# A nanobody against the disulfide bond reductase DsbH

This site on the bacterial disulfide bond reductase DsbH combines aromatic side chains in loops with a lysine-rich helix and other charged groups. A binder has to cover the greasy surface while leaving each nearby charge with water or a partner. Every gain or loss in binding described here, like every structure, comes from computation rather than measurement.

Target sequence: MKTIISAIMMVMFSMGMNAQNRLENAKKEAMENKELILLSFSGSDWCIPCIKLHKNIIETEDFSKLRSDKIIVYINADFPRNKKNQLSSDIKKENASLADQYNPKGLFPYTLLLDSDGKVVKKWEGLPSENALAFSKEIRDLQQQQTR

Starting nanobody: DVQLVESGGGLVQAGGSLRVSCAASGRTFSDLAMGWFRQAPGKEREFVAAIYWSGGSTYYADSVKGRFTISRDSAKNTVYLQMNSLKPEDTAVYYCAALLYPFRAWLGRPDMYDYWGQGTQVTVSS

Co-folded model of the target and the binder:
């Protein structure tokens, strides 16, 4: 009984406890499964075009299939301003670090498609002109180009 | 909620020095940035300096680099602006502000700051 408990705790303890590095975890998954990384900078409670992007693209079935078909790993770097929507300290710090690295102009919404090394493949400044179907098809096409 | 109270403004001769302070209350400061802005009569509010609370990294407007120093005292929840070699064009109301979700691109943008003090007058005479 004690030996089984010790073995379980050692396995649980050795499993990736550094879950607060979403970009590094996304790079590992992208490398392993030949995915791309979609990194979104949004202001969920103040940025009207960000809210439109979320509703018209992110919340659609066309977009959700990109994740379920393992085409992308999705990271939403949100910057809420209402007190009731505050994020944890670790997520705030990570979102700020991502913005310093990938969004130096401070654009919102700003959406990036990265390869498994974190290099920019495509970017969308502001609300994309594509609808959910066209947006999702473009990402599938780019994923196929990157993983040949 | 964050409450910000500036102090230490006053009248000083050109070439002189002055230190303004901003006492903050209402929450523990760990993940925000603090900024100083100023507004002269008839002009827009402009960025002066900012400091990341956690790491202490600092940023300055070009017009004050080498003359002004922003700093913080974590124990007192206070941010300071040491102003040296003051010029008449430094005359303004100086505002302290807090940015809850800071990153580099937002430090100089007053429209992105979440909380503001009421300001302290600094007057530099020739």
């Amino acid at each position: 009984m004690k030996t089984i408990i010790s073995a379980i705790m050692m396995v649980m303890f050795s499993m990736g406890m550094n879950a607060q590095n979403r970009l590094e975890n996304a790079k590992k998954e992208a490398m392993e499964n030949k995915e791309l990384i979609l990194l979104s900078f949004s202001g969920s409670d103040w940025c009207i075009p960000c809210i439109k992007l979320h509703k018209n693209i992110i919340e659609t079935e066309d977009f959700s299939k990109l994740r379920s078909d393992k085409i992308i790993v999705y990271i939403n770097a949100d910057f809420p301003r209402n007190k009731k929507n505050q994020l944890s300290s670790d997520i705030k710090k990570e979102n700020a670090s991502l913005a310093d690295q990938y969004n130096p102009k401070g654009l919102f919404p700003y959406t990036l498609l990265l390869d498994s090394d974190g290099k920019v493949v495509k970017k969308w400044e502001g609300l994309p002109s594509e609808n959910a179907l066209a947006f999702s098809k473009e990402i599938r096409d780019l994923q196929q180009q990157q993983t040949r | 909620d964050v409450q910000l109270v500036e102090s230490g403004g006053g009248l000083v001769q050109a070439g002189g020095s002055l230190r303004v302070s901003c006492a903050a209350s209402g929450r523990t400061f760990s993940d925000l940035a603090m900024g100083w802005f100023r507004q002269a009569p008839g002009k827009e509010r402009e960025f002066v300096a900012a400091i990341y609370w956690s790491g202490g990294s600092t940023y300055y407007a070009d017009s004050v680099k080498g003359r002004f120093t922003i700093s913080r005292d974590s124990a007192k929840n206070t941010v300071y602006l040491q102003m040296n070699s003051l010029k008449p064009e430094d005359t303004a109301v100086y505002y302290c502000a807090a940015l809850l979700y800071p990153f580099r691109a937002w430090l100089g943008r007053p429209d992105m700051y979440d909380y503001w003090g009421q300001g302290t007058q600094v007057t530099v005479s020739s």

Residues are numbered sequentially along each chain, not by an antibody scheme. At the start, binder Tyr101, Phe103 and Trp106, all in CDR3, gather around target Phe79, while binder Asp1, Asp31 and Asp114 pair with target Lys83, Lys93 and Arg81, respectively. All changes are in the binder, and each mutant is made from the parent, the best design so far.

## CDR3 along the polar loops

R104Y/M112E replaces two residues that hydrogen-bond through their backbones, Arg104 to target Asp100 and Met112 to target Arg81. The mutant is expected to be a much weaker binder. Tyr104 keeps the backbone bond and Glu112 forms a salt bridge with target Arg81, but the nanobody shifts and loses hydrogen bonds to target Ser89 and Lys92. The new charge pair apparently cannot compensate, though neither change can be blamed alone.

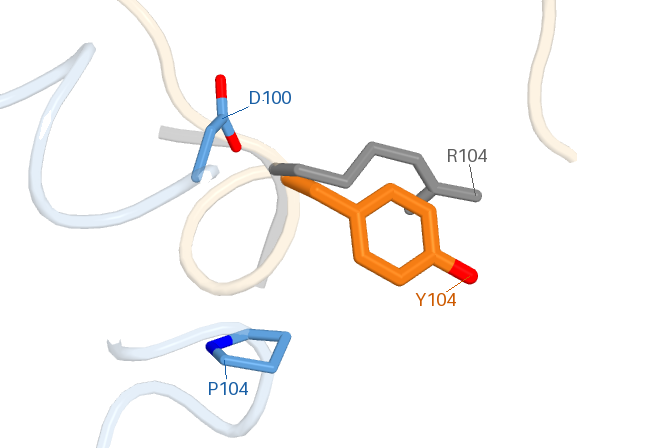
R104Y beside target Asp100 and Pro104, with the old side chain gray, the new one orange and target residues blue. Each close-up shows one of several predicted models, with close polar atoms joined by dashes; the discussion ignores those that don't recur across predictions.

Y113Q removes a ring that only grazes target Arg81. It is expected to enhance affinity and joins the parent. Gln113 has no lasting contact with the target. Binder Tyr101 trades target Pro80 for Ser89 and Lys93, and hydrogen bonds to target Ser89 and Lys92 disappear. The previous mutant shows the same rearrangement, so these contacts do not explain the gain.

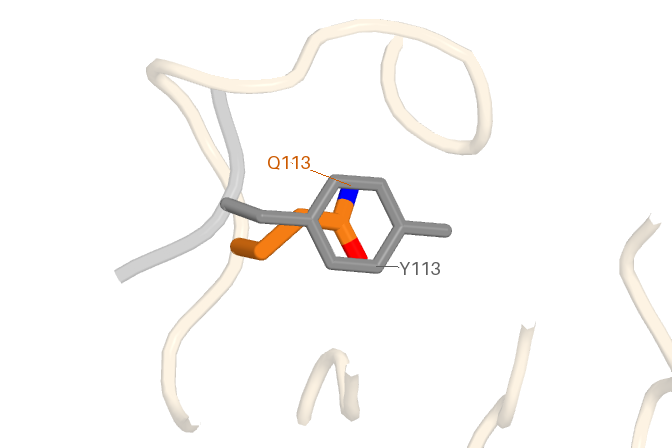
Y113Q, with no target residue near enough to draw.

A105L/Y115F alters Ala105, which brushes the target loop from Asn103 to Gly106, and Tyr115, which brushes target Lys83. The pair is predicted to be severely damaging, and no reliable pose emerges. Leucine may be too bulky beside that loop, but its effect is not isolated.

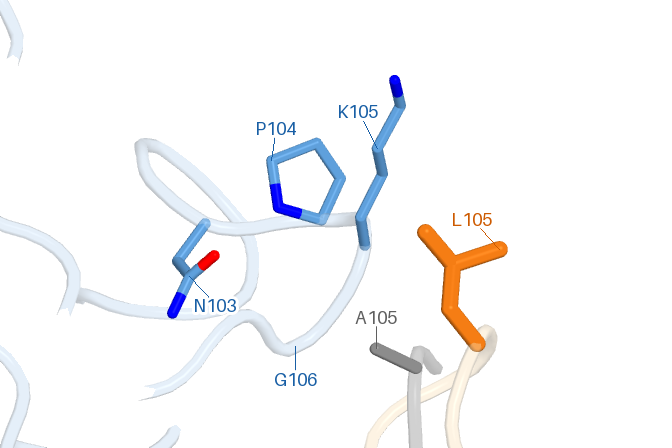
A105L beside target Asn103, Pro104, Lys105 and Gly106.

## The helix and the aromatic patch

Y101E puts an acid in place of a ring lying against target Ser89, Lys92 and Lys93. This is expected to reduce affinity sharply, and the complex cannot be modelled with confidence. Despite the nearby lysines, stripping water from a carboxylate here may cost more than charge pairing returns.

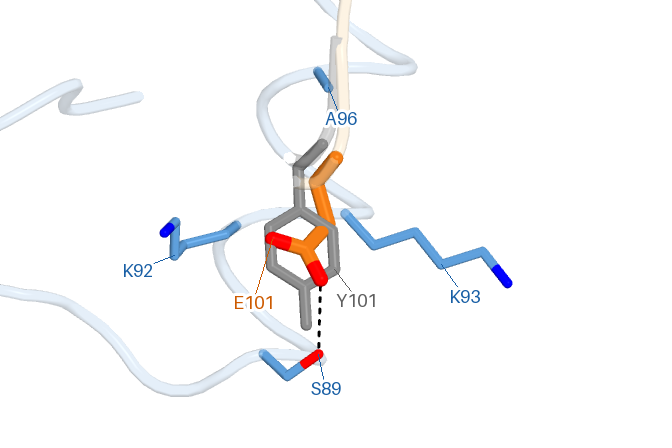
Y101E with target Ser89, Lys92, Lys93 and Ala96.

L100G/F103Y changes Leu100, which has no stable contact in this parent, and Phe103, which rests on target Phe79, Ala96, Ala99 and Phe108. The combination is predicted to be advantageous, and both changes are carried forward. The Gly100 backbone hydrogen-bonds to target Lys92. Tyr103 keeps the aromatic packing and adds hydrogen bonds to target Asn103, including its backbone. Binder Asp31 switches its salt bridge from target Lys93 to Lys92, and binder Asp114 regains target Arg81. The hydroxyl may anchor the ring while glycine lets the loop settle, but their contributions cannot be separated.

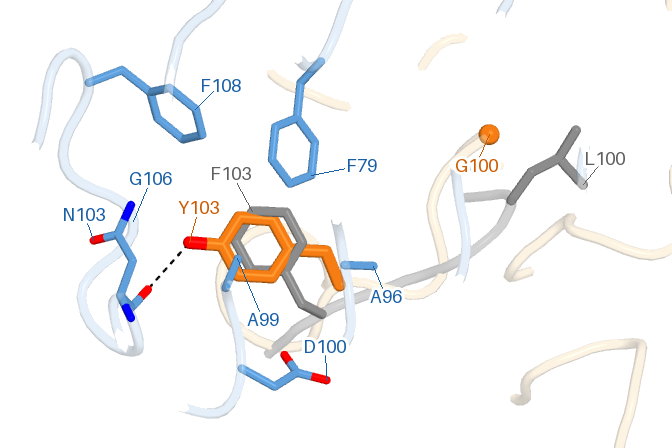
L100G/F103Y with target residues including Phe79, Ala99, Asn103 and Phe108.

## CDR1 and the length of CDR3

L32D adds a charge at a CDR1 position with no persistent target contact. It is predicted to be tolerated, without benefit, so the parent stands. Asp32 also stays off the target, which probably explains the indifference, although binder Asp31 gains a hydrogen bond to target Ser89.

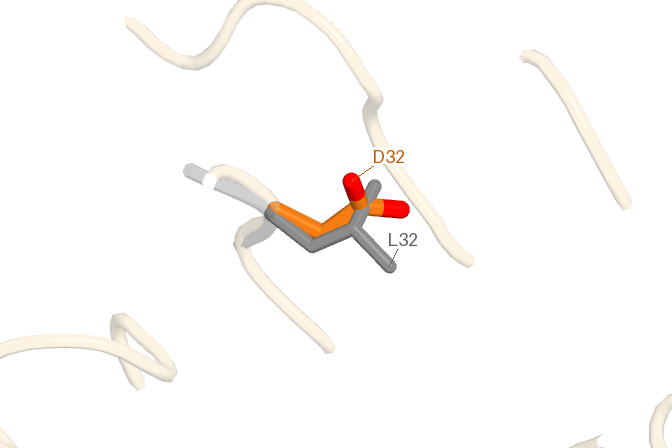
L32D, with no target residue within drawing range.

M112W enlarges the residue whose backbone bonds to target Arg81. A far weaker binder is expected, with no dependable pose. A rigid indole may not fit where flexible methionine does.

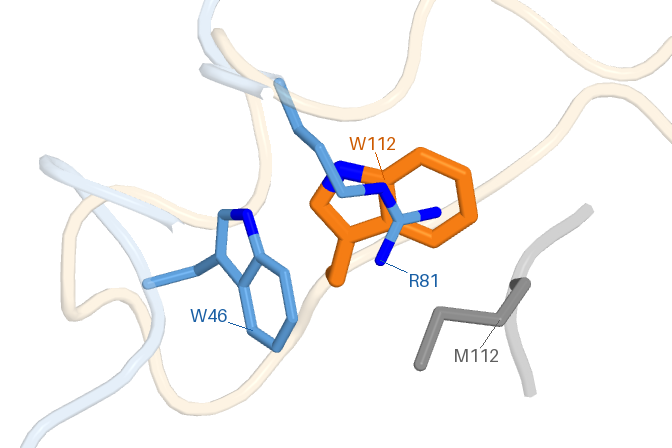
M112W laid onto the parent's pose, with target Trp46 and Arg81.

Y101T shortens a side chain that now leans on target Phe79 and Lys92. Affinity is expected to stay about level, and the change is not kept. Thr101 retains the packing against target Phe79 alone, suggesting that a small neutral residue can do this job.

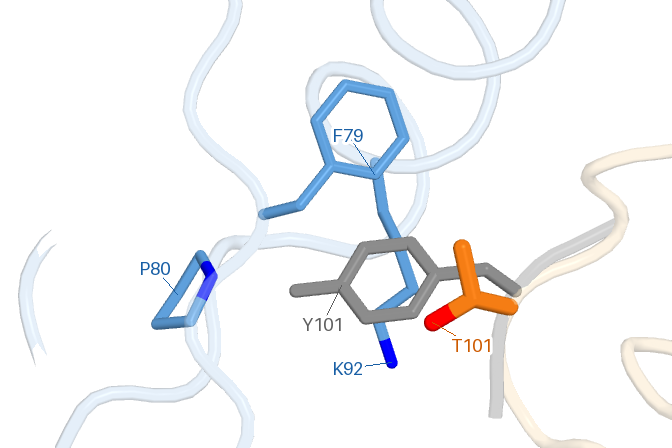
Y101T near target Phe79, Pro80 and Lys92.

F29V/R104F replaces Phe29, which has no regular target partner, and Arg104, whose backbone bonds to target Asp100. Together they are expected to reduce affinity greatly. That backbone bond survives, but binder Asp31 and Gly100 let go of target Lys92, and binder Arg27 comes close to its like charge. New contacts from binder Asp31 and Trp53 to target Lys93 seem not to make up for this. Both mutants with an aromatic residue at position 104 fare badly, though each carries a second change.

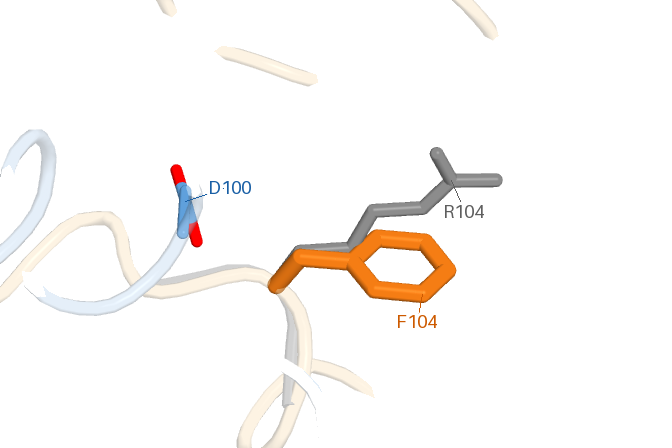
R104F next to target Asp100.

P102V/A105L changes Pro102, seated against target Lys93 and Ala96, and Ala105, in light contact with target Asp100 and Pro104 to Gly106. The mutant is predicted to be a much weaker binder, and its placement is uncertain. Seeing A105L in another large loss adds to the suspicion of crowding, but valine may contribute too.

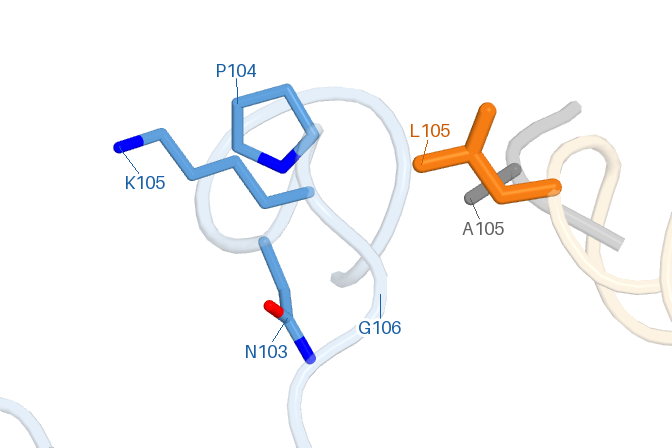
A105L against the target loop from Asn103 to Gly106.

Y101I swaps the ring on target Phe79 and Lys92 for a branched hydrocarbon. The change is predicted to be neutral, and the parent keeps tyrosine. Ile101 touches both partners plus target Ala96. Binder Asp31 gains a hydrogen bond to target Ser89, while binder Tyr103 loses one to target Asn103. Uncharged packing appears to matter more here than aromaticity.

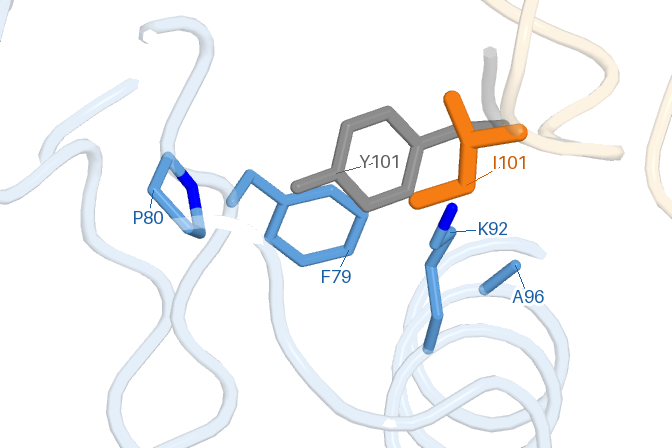
Y101I among target Phe79, Pro80, Lys92 and Ala96.

## From the target's basic loop to its helix

D114W replaces the acid that forms a salt bridge with target Arg81. It is predicted to be highly damaging and yields no trustworthy pose. Loss of the charge pair is a likely cause, perhaps compounded by bulk.

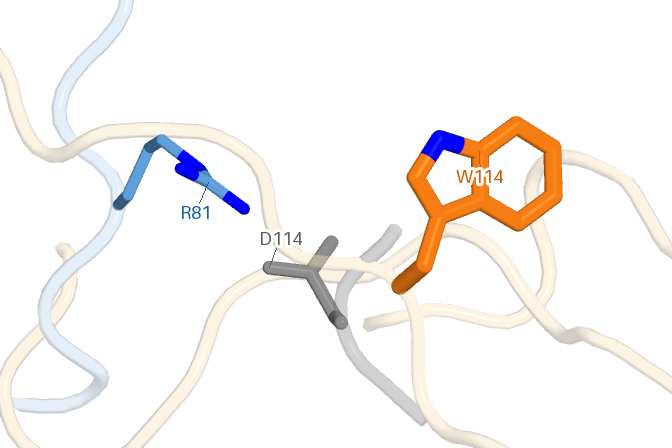
D114W laid onto the parent's pose, with target Arg81.

Y115T trims a residue that just reaches target Lys83. Little change in affinity is expected, and the parent is retained. Thr115 makes no sustained target contact, so the ring probably contributes little to the interface.

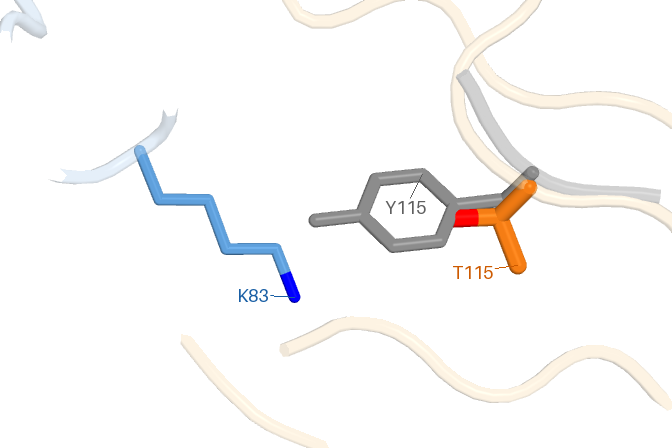
Y115T near target Lys83.

Y101R brings a positive charge to the position that contacts target Phe79 and Lys92. This mutant is expected to be a far weaker binder, and no convincing pose is found. Repulsion from the target's basic residues is plausible. Since glutamate also fares badly while threonine and isoleucine are tolerated, the broader inference is that either charge is costly here.

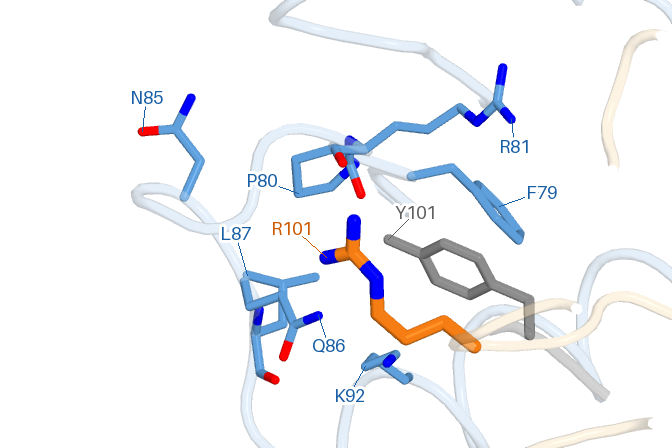
Y101R laid onto the parent's pose, with target residues including Phe79, Arg81, Leu87 and Lys92.

D111F puts a ring in place of an acid that only skims target Arg81. It is expected to reduce affinity steeply, leaving the binding mode unresolved. So faint a contact hardly explains the loss. Aspartate may support the shape of CDR3, or phenylalanine may crowd the target.

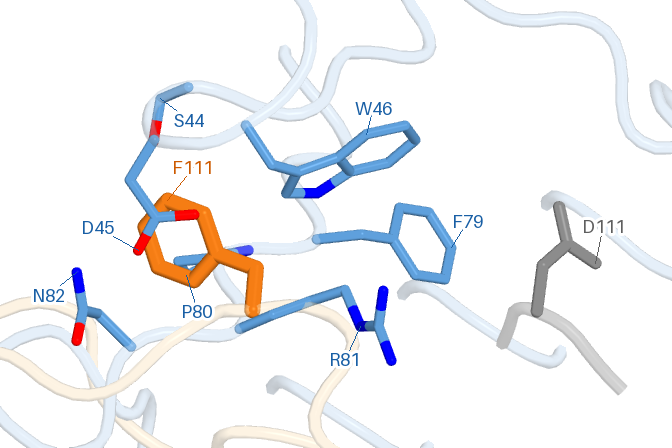
D111F laid onto the parent's pose, with target residues including Asp45, Trp46, Phe79 and Arg81.

P102E replaces the proline that sits against target Lys93 and Ala96. It is predicted to be advantageous and is kept. Glu102 makes only glancing contact with target Lys93, Ala96 and Asp100. Elsewhere, binder Tyr52 gains a hydrogen bond to target Asp100, and binder Met112 now lies against target Arg81. The benefit may be indirect, with a freer backbone letting other residues engage, and the negative charge may also suit the lysine-rich helix.

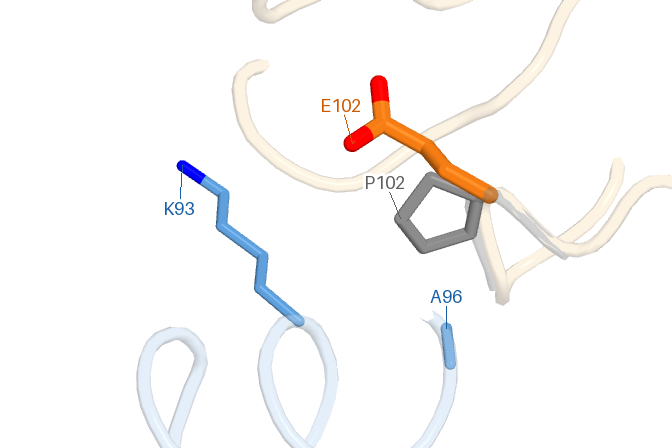
P102E beside target Lys93 and Ala96.

## The whole interface

The best design carries L100G/P102E/F103Y/Y113Q. It is expected to be a much stronger binder than the starting nanobody, and its interface is modelled with confidence.

Final sequence: DVQLVESGGGLVQAGGSLRVSCAASGRTFSDLAMGWFRQAPGKEREFVAAIYWSGGSTYYADSVKGRFTISRDSAKNTVYLQMNSLKPEDTAVYYCAALGYEYRAWLGRPDMQDYWGQGTQVTVSS

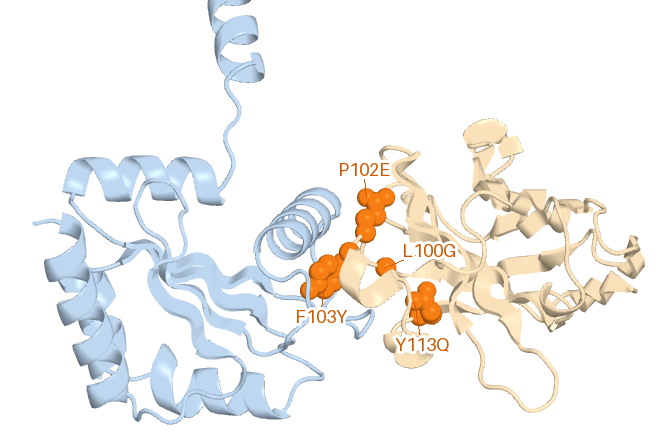
The final complex, with the target pale blue, the binder pale orange and side chains that differ from the start as orange spheres.

The predictions favor an aromatic core in CDR3. Binder Tyr103 covers target Phe79 and Phe108 while hydrogen-bonding to the adjoining loop, and binder Trp106, never varied, extends the cover to target Trp46. Binder position 101 needs an uncharged side chain that can pack, with tyrosine, isoleucine and threonine about equal. Around this core, binder Asp1, Asp31 and Asp114 answer target Lys83, Lys92 and Arg81, and the backbone at binder positions 100, 104 and 112 supplies hydrogen bonds. Binder Glu102 and Gln113 are favored despite little direct contact, as is Gly100 in company with Tyr103.

In the binder, the predictions argue against a charge at position 101 and against large aromatic residues at 111, 112 and 114. They also favor keeping Arg104 and the small Ala105, with less certainty because neither is changed alone.